Student: The target is a BLUF domain-containing protein from Olivibacter, possibly just one domain of it: MKEETYQLIYTSQATSLLSVDQLRKIDQKATFYNPIHDITGILLYAEGLFSSKLQGRFLGVLEGSFEALEKLARIIQKDGRHFNLVVLYMGLREHRDYIRWRLGYRKKENKNDIISLDEFFDIDLLFAENDLEKEQYLSQFIYFENYGNSMSGA
The starting binder, a 93-residue minibinder, is: DAWELIRAYFKMNKKEKEEFAKKLLEELKKVPSNDLYRVLMAYLSDVKATKENLKLFEEFLEVLEKQVEKTGNPNAYYHAKAVRRSLRLYRKQ

Predicted complex (target, then binder):
């Protein structure tokens, strides 16, 4: 079916630092919900310094019909696990950039190497036109396996 | 709310979008809201700087930069970056 594809990109601040278990629950719910509504994309969660304070932040990319994205965006806007949602992009795309849904996360490392969230969530990467830089950036995150016999956590 | 306005925006033709953008600028000068910023980002995602709209983009940048300076609002910050990038790409041509 020929349907217009929209892309919505947003960022937000997590209400608190999220555990891997809490992130897994977010991934599980999205992995169930998004395919039913023909939504693809990626959600990135990173911990680091923003204005000299340690926090967690989300960067989300959603792709689908306008109606599906609006419905999901309203749910996301009311989610108490984050606040200060900023829309970075909302527009039509000729092609999807993502085949399915994934959640990637990067928890703070030891005291020696806490990243700057301003630099880590580079707005130029949100335009997604440079595949090589995008893949290198995305390789910095840990992803949940959405298929049955995942052995990555063993 | 913002999503109803964004939906309406994408149904507009080019002339209607230009008129809408001028209204957005006037509202932005008054008392901006998160909903207004969201609608503005839909416009900035859809339209790039051109010779015909250059003055409008420059006015957006001026207003947004003042809002960043005055309040540090993260929406104003990201929108100013988007306008600045569009102007830079236009001038590079």
């Amino acid at each position: 079916m020929k349907e217009e594809t929209y892309q919505l990109i947003y960022t937000s601040q997590a209400t608190s630092l999220l555990s891997v278990d809490q992130l897994r629950k977010i991934d599980q719910k999205a992995t169930f919900y998004n395919p039913i509504h023909d939504i693809t994309g990626i959600l990135l969660y990173a911990e680091g310094l923003f204005s000299s304070k340690l926090q967690g932040r989300f960067l989300g990319v959603l792709e689908g019909s306008f109606e599906a994205l609006e419905k999901l965006a309203r749910i996301i806007q009311k989610d108490g696990r984050h606040f200060n949602l900023v829309v970075l992009y909302m527009g039509l795309r000729e092609h999807r950039d993502y085949i399915r849904w994934r959640l990637g996360y990067r928890k703070k490392e030891n005291k020696n190497d806490i990243i700057s969230l301003d630099e880590f969530f580079d707005i130029d990467l949100l335009f997604a036109e440079n595949d090589l830089e995008k893949e290198q950036y995305l390789s910095q995150f840990i992803y949940f396996e959405n298929y049955g016999n995942s052995m990555s956590g063993a | 709310d913002a999503w109803e306005l964004i939906r309406a925006y994408f149904k507009m033709n080019k002339k209607e979008k230009e008129e809408f953008a001028k209204k957005l600028l006037e509202e932005l000068k008054k008392v901006p809201s998160n909903d207004l910023y969201r609608v503005l980002m839909a416009y900035l995602s859809d339209v790039k700087a051109t010779k015909e709209n250059l003055k409008l983009f420059e006015e957006f940048l001026e207003v947004l930069e003042k809002q960043v300076e005055k309040t540090g609002n993260p929406n104003a910050y990201y929108h100013a970056k988007a306008v600045r990038r569009s102007l830079r790409l236009y001038r590079k041509q």
Where do they meet?

Tutor: Binder helix 1 lies against the target's helical residues F66, E70 and R74 and reaches M90. Helices 3 and 5 cover the target strand from V86 to M90, with helix 5 extending to D124. All structures and binding effects here are computed, not measured.

Student: Tell me plainly whether D1Y+R38V helps or harms binding.

Tutor: It harms predicted binding greatly. D1, at the binder's N-terminus, forms a salt bridge with target R74, while Y1 finds no stable partner. In helix 3, valine touches target V87 just as R38 does. The lost charge pair may matter, but the mutations aren't separated. The start remains the parent sequence.

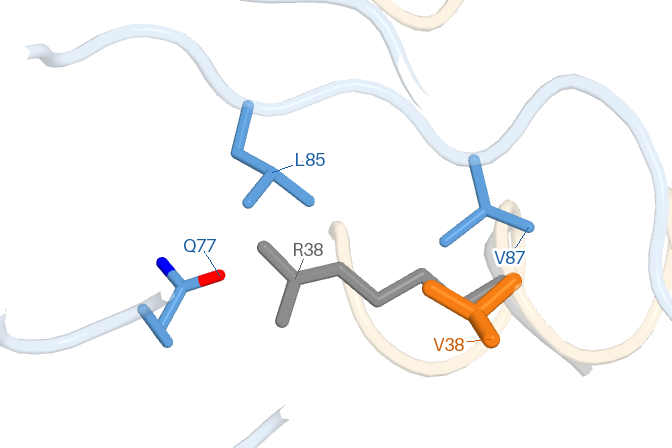
R38V near target Q77, L85 and V87, with the old side chain gray, the new one orange and target residues blue. Each close-up shows one of several predicted models, with close polar atoms joined by dashes; a bond that most other predictions lack is treated as absent in the text.

Student: Is R7Q+F10I expected to enhance or reduce affinity?

Tutor: It is expected to reduce it sharply. Both sit in helix 1. Neutral Q7 still touches target F66 but loses arginine's salt bridge with E70. F10 rests on target Y6, M90 and G91, whereas the smaller isoleucine meets only F66. Either loss could be responsible.

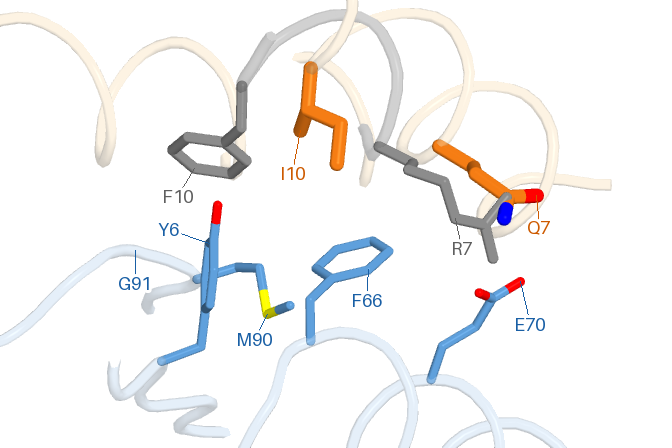
R7Q+F10I with target Y6, F66, E70, M90 and G91.

Student: Would R38K+A42E be preferred over the parent sequence?

Tutor: No, the parent is predicted to bind far better. In its helix 3, R38 contacts target V87 and A42 grazes M90. The mutant can't be placed reliably, so its contacts are unknown. A larger, charged side chain beside methionine may fit poorly, but that is inference.

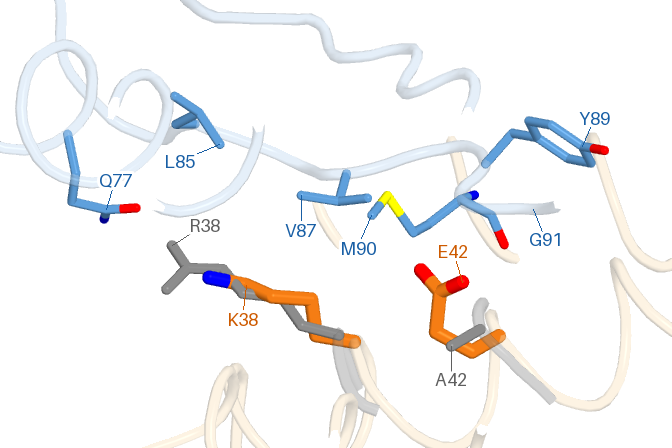
R38K+A42E with target Q77, L85, V87 and Y89 to G91.

Student: Would you keep M41S+Y78F or drop it?

Tutor: Keep it; predicted binding improves, and this becomes the parent sequence. In helix 3, S41 retains methionine's contact with target V87 but gives up L88. In helix 5, Y78 touches target V86 and L88, and F78 adds T11, F50 and R57. Shedding the hydroxyl may let the ring settle into this partly hydrophobic pocket, though serine could share the credit.

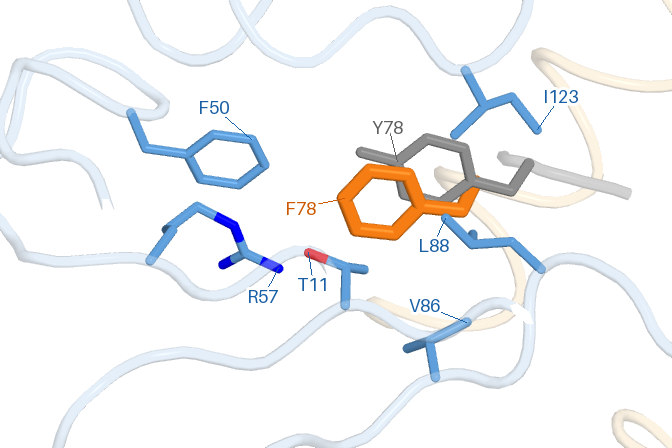
Y78F among target T11, F50, R57, V86, L88 and I123.

Student: How does binding shift, if at all, with N75L+R85Y?

Tutor: It shifts far downward in the prediction. Both are in helix 5. L75 keeps asparagine's contact with target V86 and adds N84. Y85 lies against target I123, D124 and F127 but cannot make arginine's salt bridge with D124. Extra contact evidently doesn't guarantee a better design.

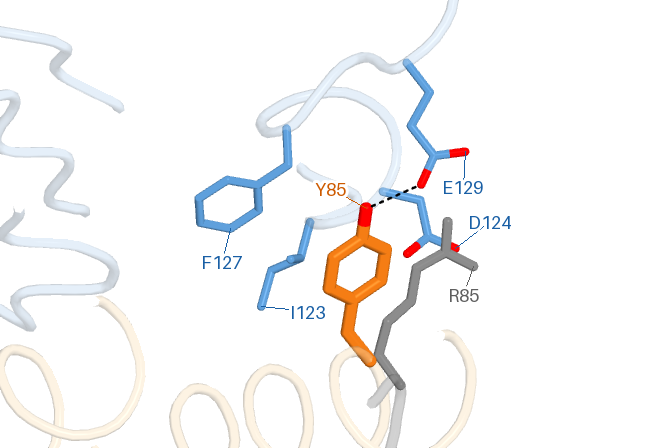
R85Y with target I123, D124, F127 and E129.

Student: Suppose I introduce E18F+V47I. What happens to binding?

Tutor: Predicted binding decreases greatly. Neither position 18, in helix 2, nor position 47, in a loop, contacts the target consistently, before or after. Elsewhere, binder W3 loses target M90 and gains other neighbors, and binder R38 loses a hydrogen bond it makes to target Q77 in the parent. The effect seems indirect, and the contacts don't really explain it.

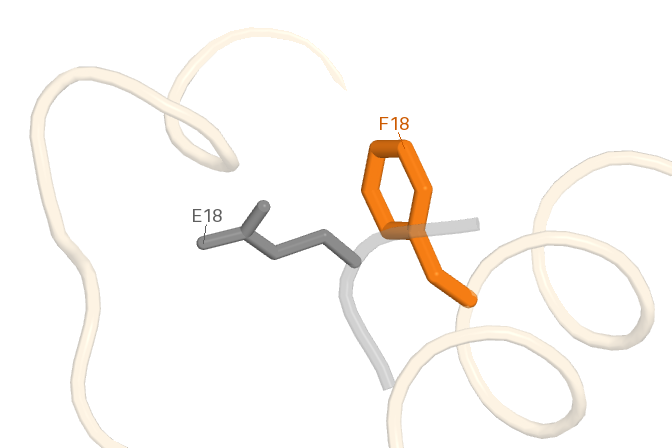
E18F, with no target residue close enough to draw.

Student: Does N75M+F78V help or harm?

Tutor: It harms the modelled binding severely. M75 leaves target V86 and only brushes V87 and L88. V78 keeps target L88 and picks up Y89 and I123, but loses the rest of the phenylalanine's pocket. The whole binder shifts, perhaps because valine is too small to anchor helix 5.

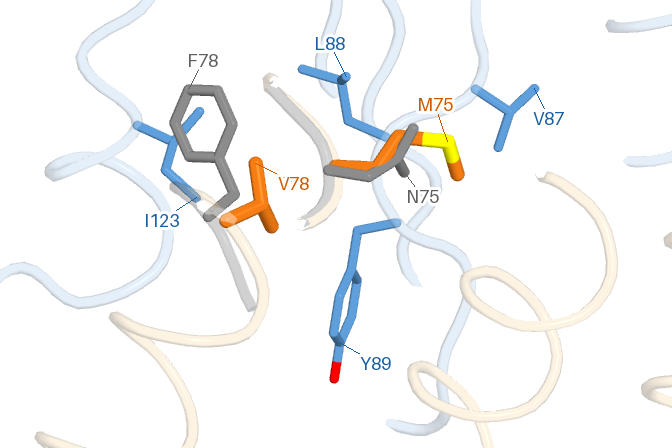
N75M+F78V with target V87, L88, Y89 and I123, the old binder overlaid on the new pose.

Student: Should I expect F10A+F78R to enhance or reduce affinity?

Tutor: Expect a large reduction, with no dependable binding position emerging. The binder gives up both the ring on target Y6 and G91 and the ring beside target F50 and L88. Alanine probably leaves a gap, and arginine would bring a positive charge near target R57, but neither idea can be checked without a reliable structure.

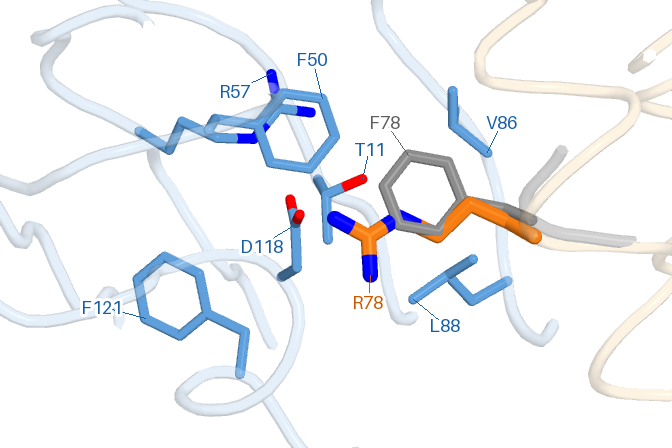
F78R with target T11, F50, R57, V86, L88, D118 and F121.

Student: Would R38Q+F78K engage the target better than the parent sequence?

Tutor: No, the parent is predicted to bind better. Q38 preserves arginine's hydrogen bond to target Q77 and its contact with V87. K78 keeps target V86 and L88, hydrogen-bonds to the F121 backbone and pairs with D124, but abandons T11, F50 and R57. The new polar bonds apparently don't make up for the ring.

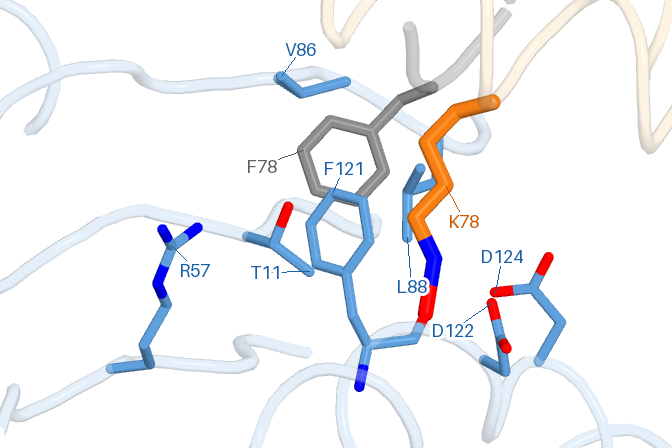
F78K with target T11, R57, V86, L88, F121, D122 and D124.

Student: Do we keep R38Q+N75K or drop it?

Tutor: Drop it; predicted binding suffers. This time Q38 touches target V87 without bonding to Q77. K75 stays on target V86 and gains a hydrogen bond to the L85 backbone, while binder H79 loses one to the target's V87 backbone. That exchange may be unfavorable, but I can't assign it to one mutation.

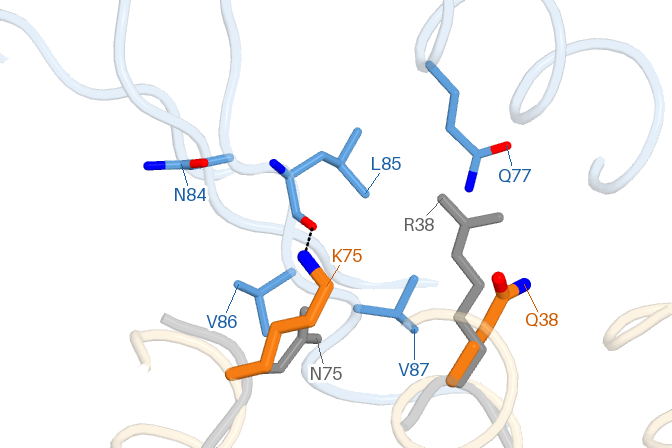
R38Q+N75K with target Q77 and N84 to V87.

Student: Which way does binding move with W3Y+R85Q?

Tutor: It doesn't move appreciably in the prediction, so the parent stays. In helix 1, W3 contacts target F66, E70, A73 and M90; tyrosine keeps F66 and E70 and trades the others for R74. Q85 loses the salt bridge and hardly reaches target D124. So another aromatic seems acceptable at 3, and that bridge looks dispensable, unless the mutations offset each other.

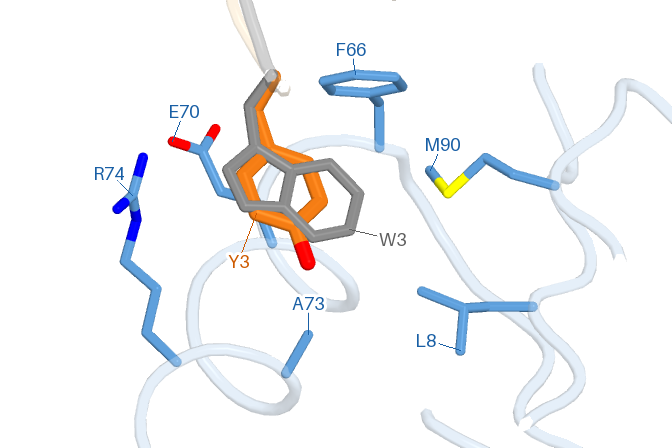
W3Y with target L8, F66, E70, A73, R74 and M90.

Student: If I make S41A+R85H, what happens?

Tutor: Predicted binding falls steeply. A41 makes only glancing contact with target V87, where serine sits snugly. H85 replaces the salt bridge to target D124 with a hydrogen bond and touches F127. Since the glutamine design tolerates losing that bridge, I would suspect histidine's shape or the missing serine hydroxyl more than the lost charge.

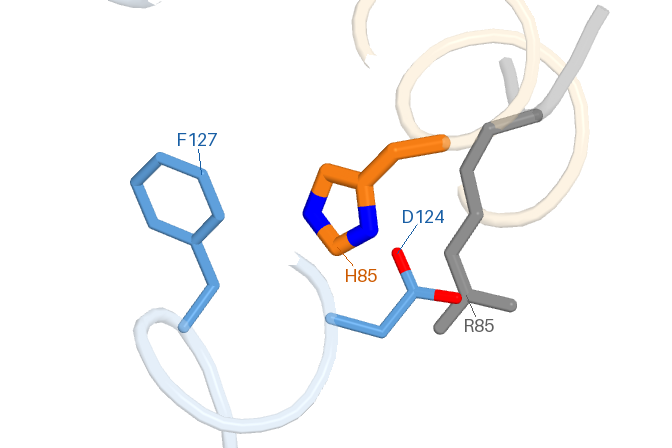
R85H with target D124 and F127.

Student: Is F78L+R85K a help or a harm?

Tutor: A harm, as predicted. K85 preserves the salt bridge to target D124. L78 holds target V86 and L88 but misses T11, F50 and R57, and binder Y77 also loses target F50. Leucine is hydrophobic, yet it probably lacks the reach and flat face this pocket favors.

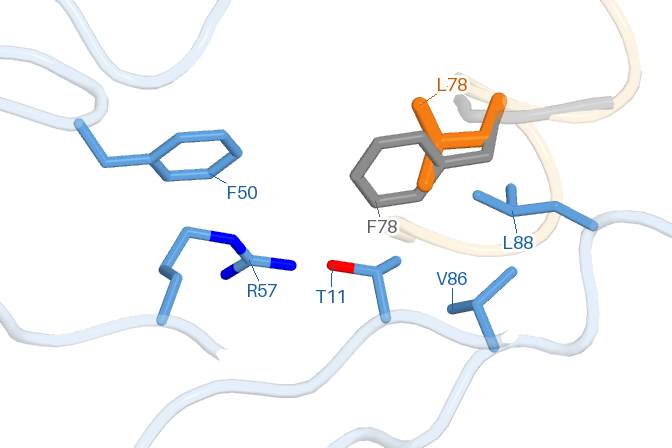
F78L with target T11, F50, R57, V86 and L88.

Student: Is W3V+R85H expected to raise or lower affinity?

Tutor: It is expected to lower it greatly. V3 retains target F66 and E70 but loses A73 and M90, without gaining R74 as tyrosine does. H85 again hydrogen-bonds to target D124. Valine may be too small, but both designs with H85 fare badly, so the blame is uncertain.

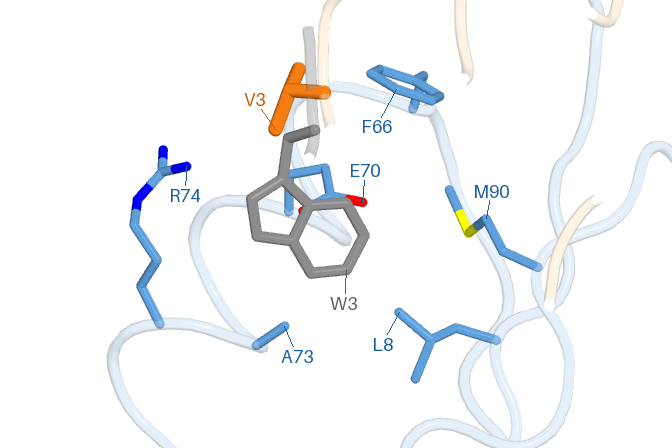
W3V with target L8, F66, E70, A73, R74 and M90.

Student: Would you prefer S45T+F78L to the parent sequence?

Tutor: No, the parent's predicted binding is much better. In helix 3, T45 keeps serine's contact with target Y89 and its hydrogen bond to the M90 backbone, and also presses against M90. L78 again reaches only target V86 and L88. The drop exceeds that of the other leucine design, so threonine's methyl may be unwelcome, though the contacts show no clear penalty.

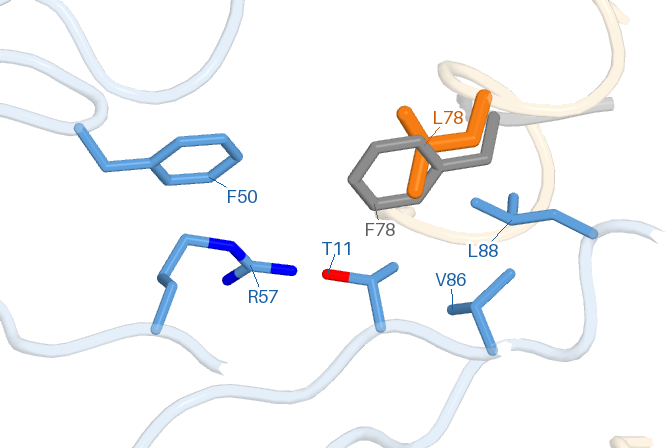
F78L, here accompanying S45T, with target T11, F50, R57, V86 and L88.

Student: Keep or drop R38W+F78Y?

Tutor: Either way; predicted binding is about the same, and the parent stays. W38 exchanges the hydrogen bond to target Q77 for packing against Q77 and L85, while retaining V87. Y78 keeps the pocket except for target R57. Tyrosine therefore can fit here, which cautions against crediting the earlier gain to Y78F alone.

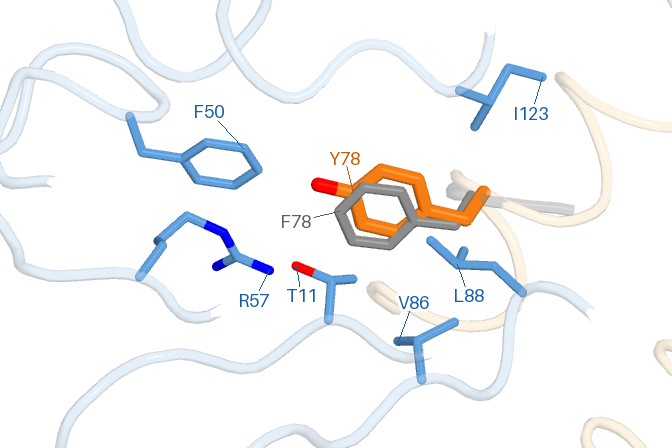
F78Y with target T11, F50, R57, V86, L88 and I123.

Student: How does binding respond to I6F+A82L?

Tutor: It shifts upward in the prediction, and both mutations carry forward. In helix 1, I6 touches target F66, while F6 spans F66 and M90. In helix 5, A82 has no lasting target contact, while L82 reaches L88 and I123. Binder S41 also gains a hydrogen bond to the target's V87 backbone. Both larger side chains plausibly fill hydrophobic gaps, though their contributions aren't separated.

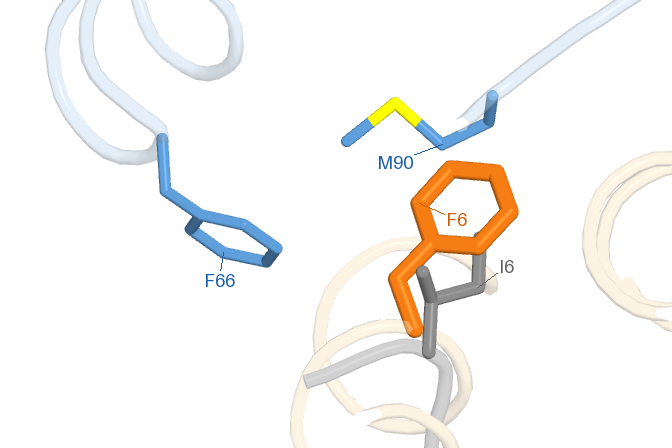
I6F with target F66 and M90.

Student: Which design is best overall?

Tutor: The one carrying I6F+M41S+Y78F+A82L, predicted to bind far better than the start, with a confidently modelled interface: DAWELFRAYFKMNKKEKEEFAKKLLEELKKVPSNDLYRVLSAYLSDVKATKENLKLFEEFLEVLEKQVEKTGNPNAYFHAKLVRRSLRLYRKQ

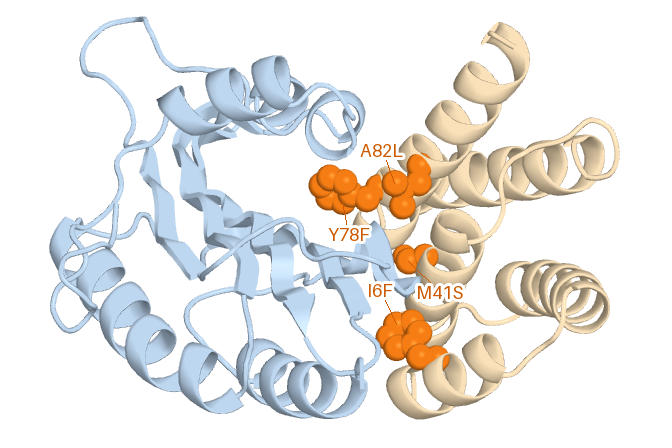
The final complex, with the target pale blue, the binder pale orange and the side chains that differ from the start as orange spheres.

Student: So what does this target want from a binder?

Tutor: The predictions favor hydrophobic coverage of two patches, though paired mutations make each position's role an inference. Around target F66 and M90, they favor aromatics at binder positions 3, 6 and 10. Around target F50, V86, L88 and I123, they favor phenylalanine or tyrosine at 78 and leucine at 82.

Between these patches, the best design has small serines at 41 and 45 bonding to the target's strand backbone, and asparagine at 75 against target V86. At its edges, binder D1 and R7 pair with target R74 and E70, and both are worth retaining. Arginine serves at binder positions 38 and 85, although tryptophan at 38 and glutamine at 85 appear tolerated.

The predictions argue against shrinking the aromatic anchors, placing a charge at 42 or 78, using histidine or tyrosine at 85, and assuming that mutations away from the interface are harmless.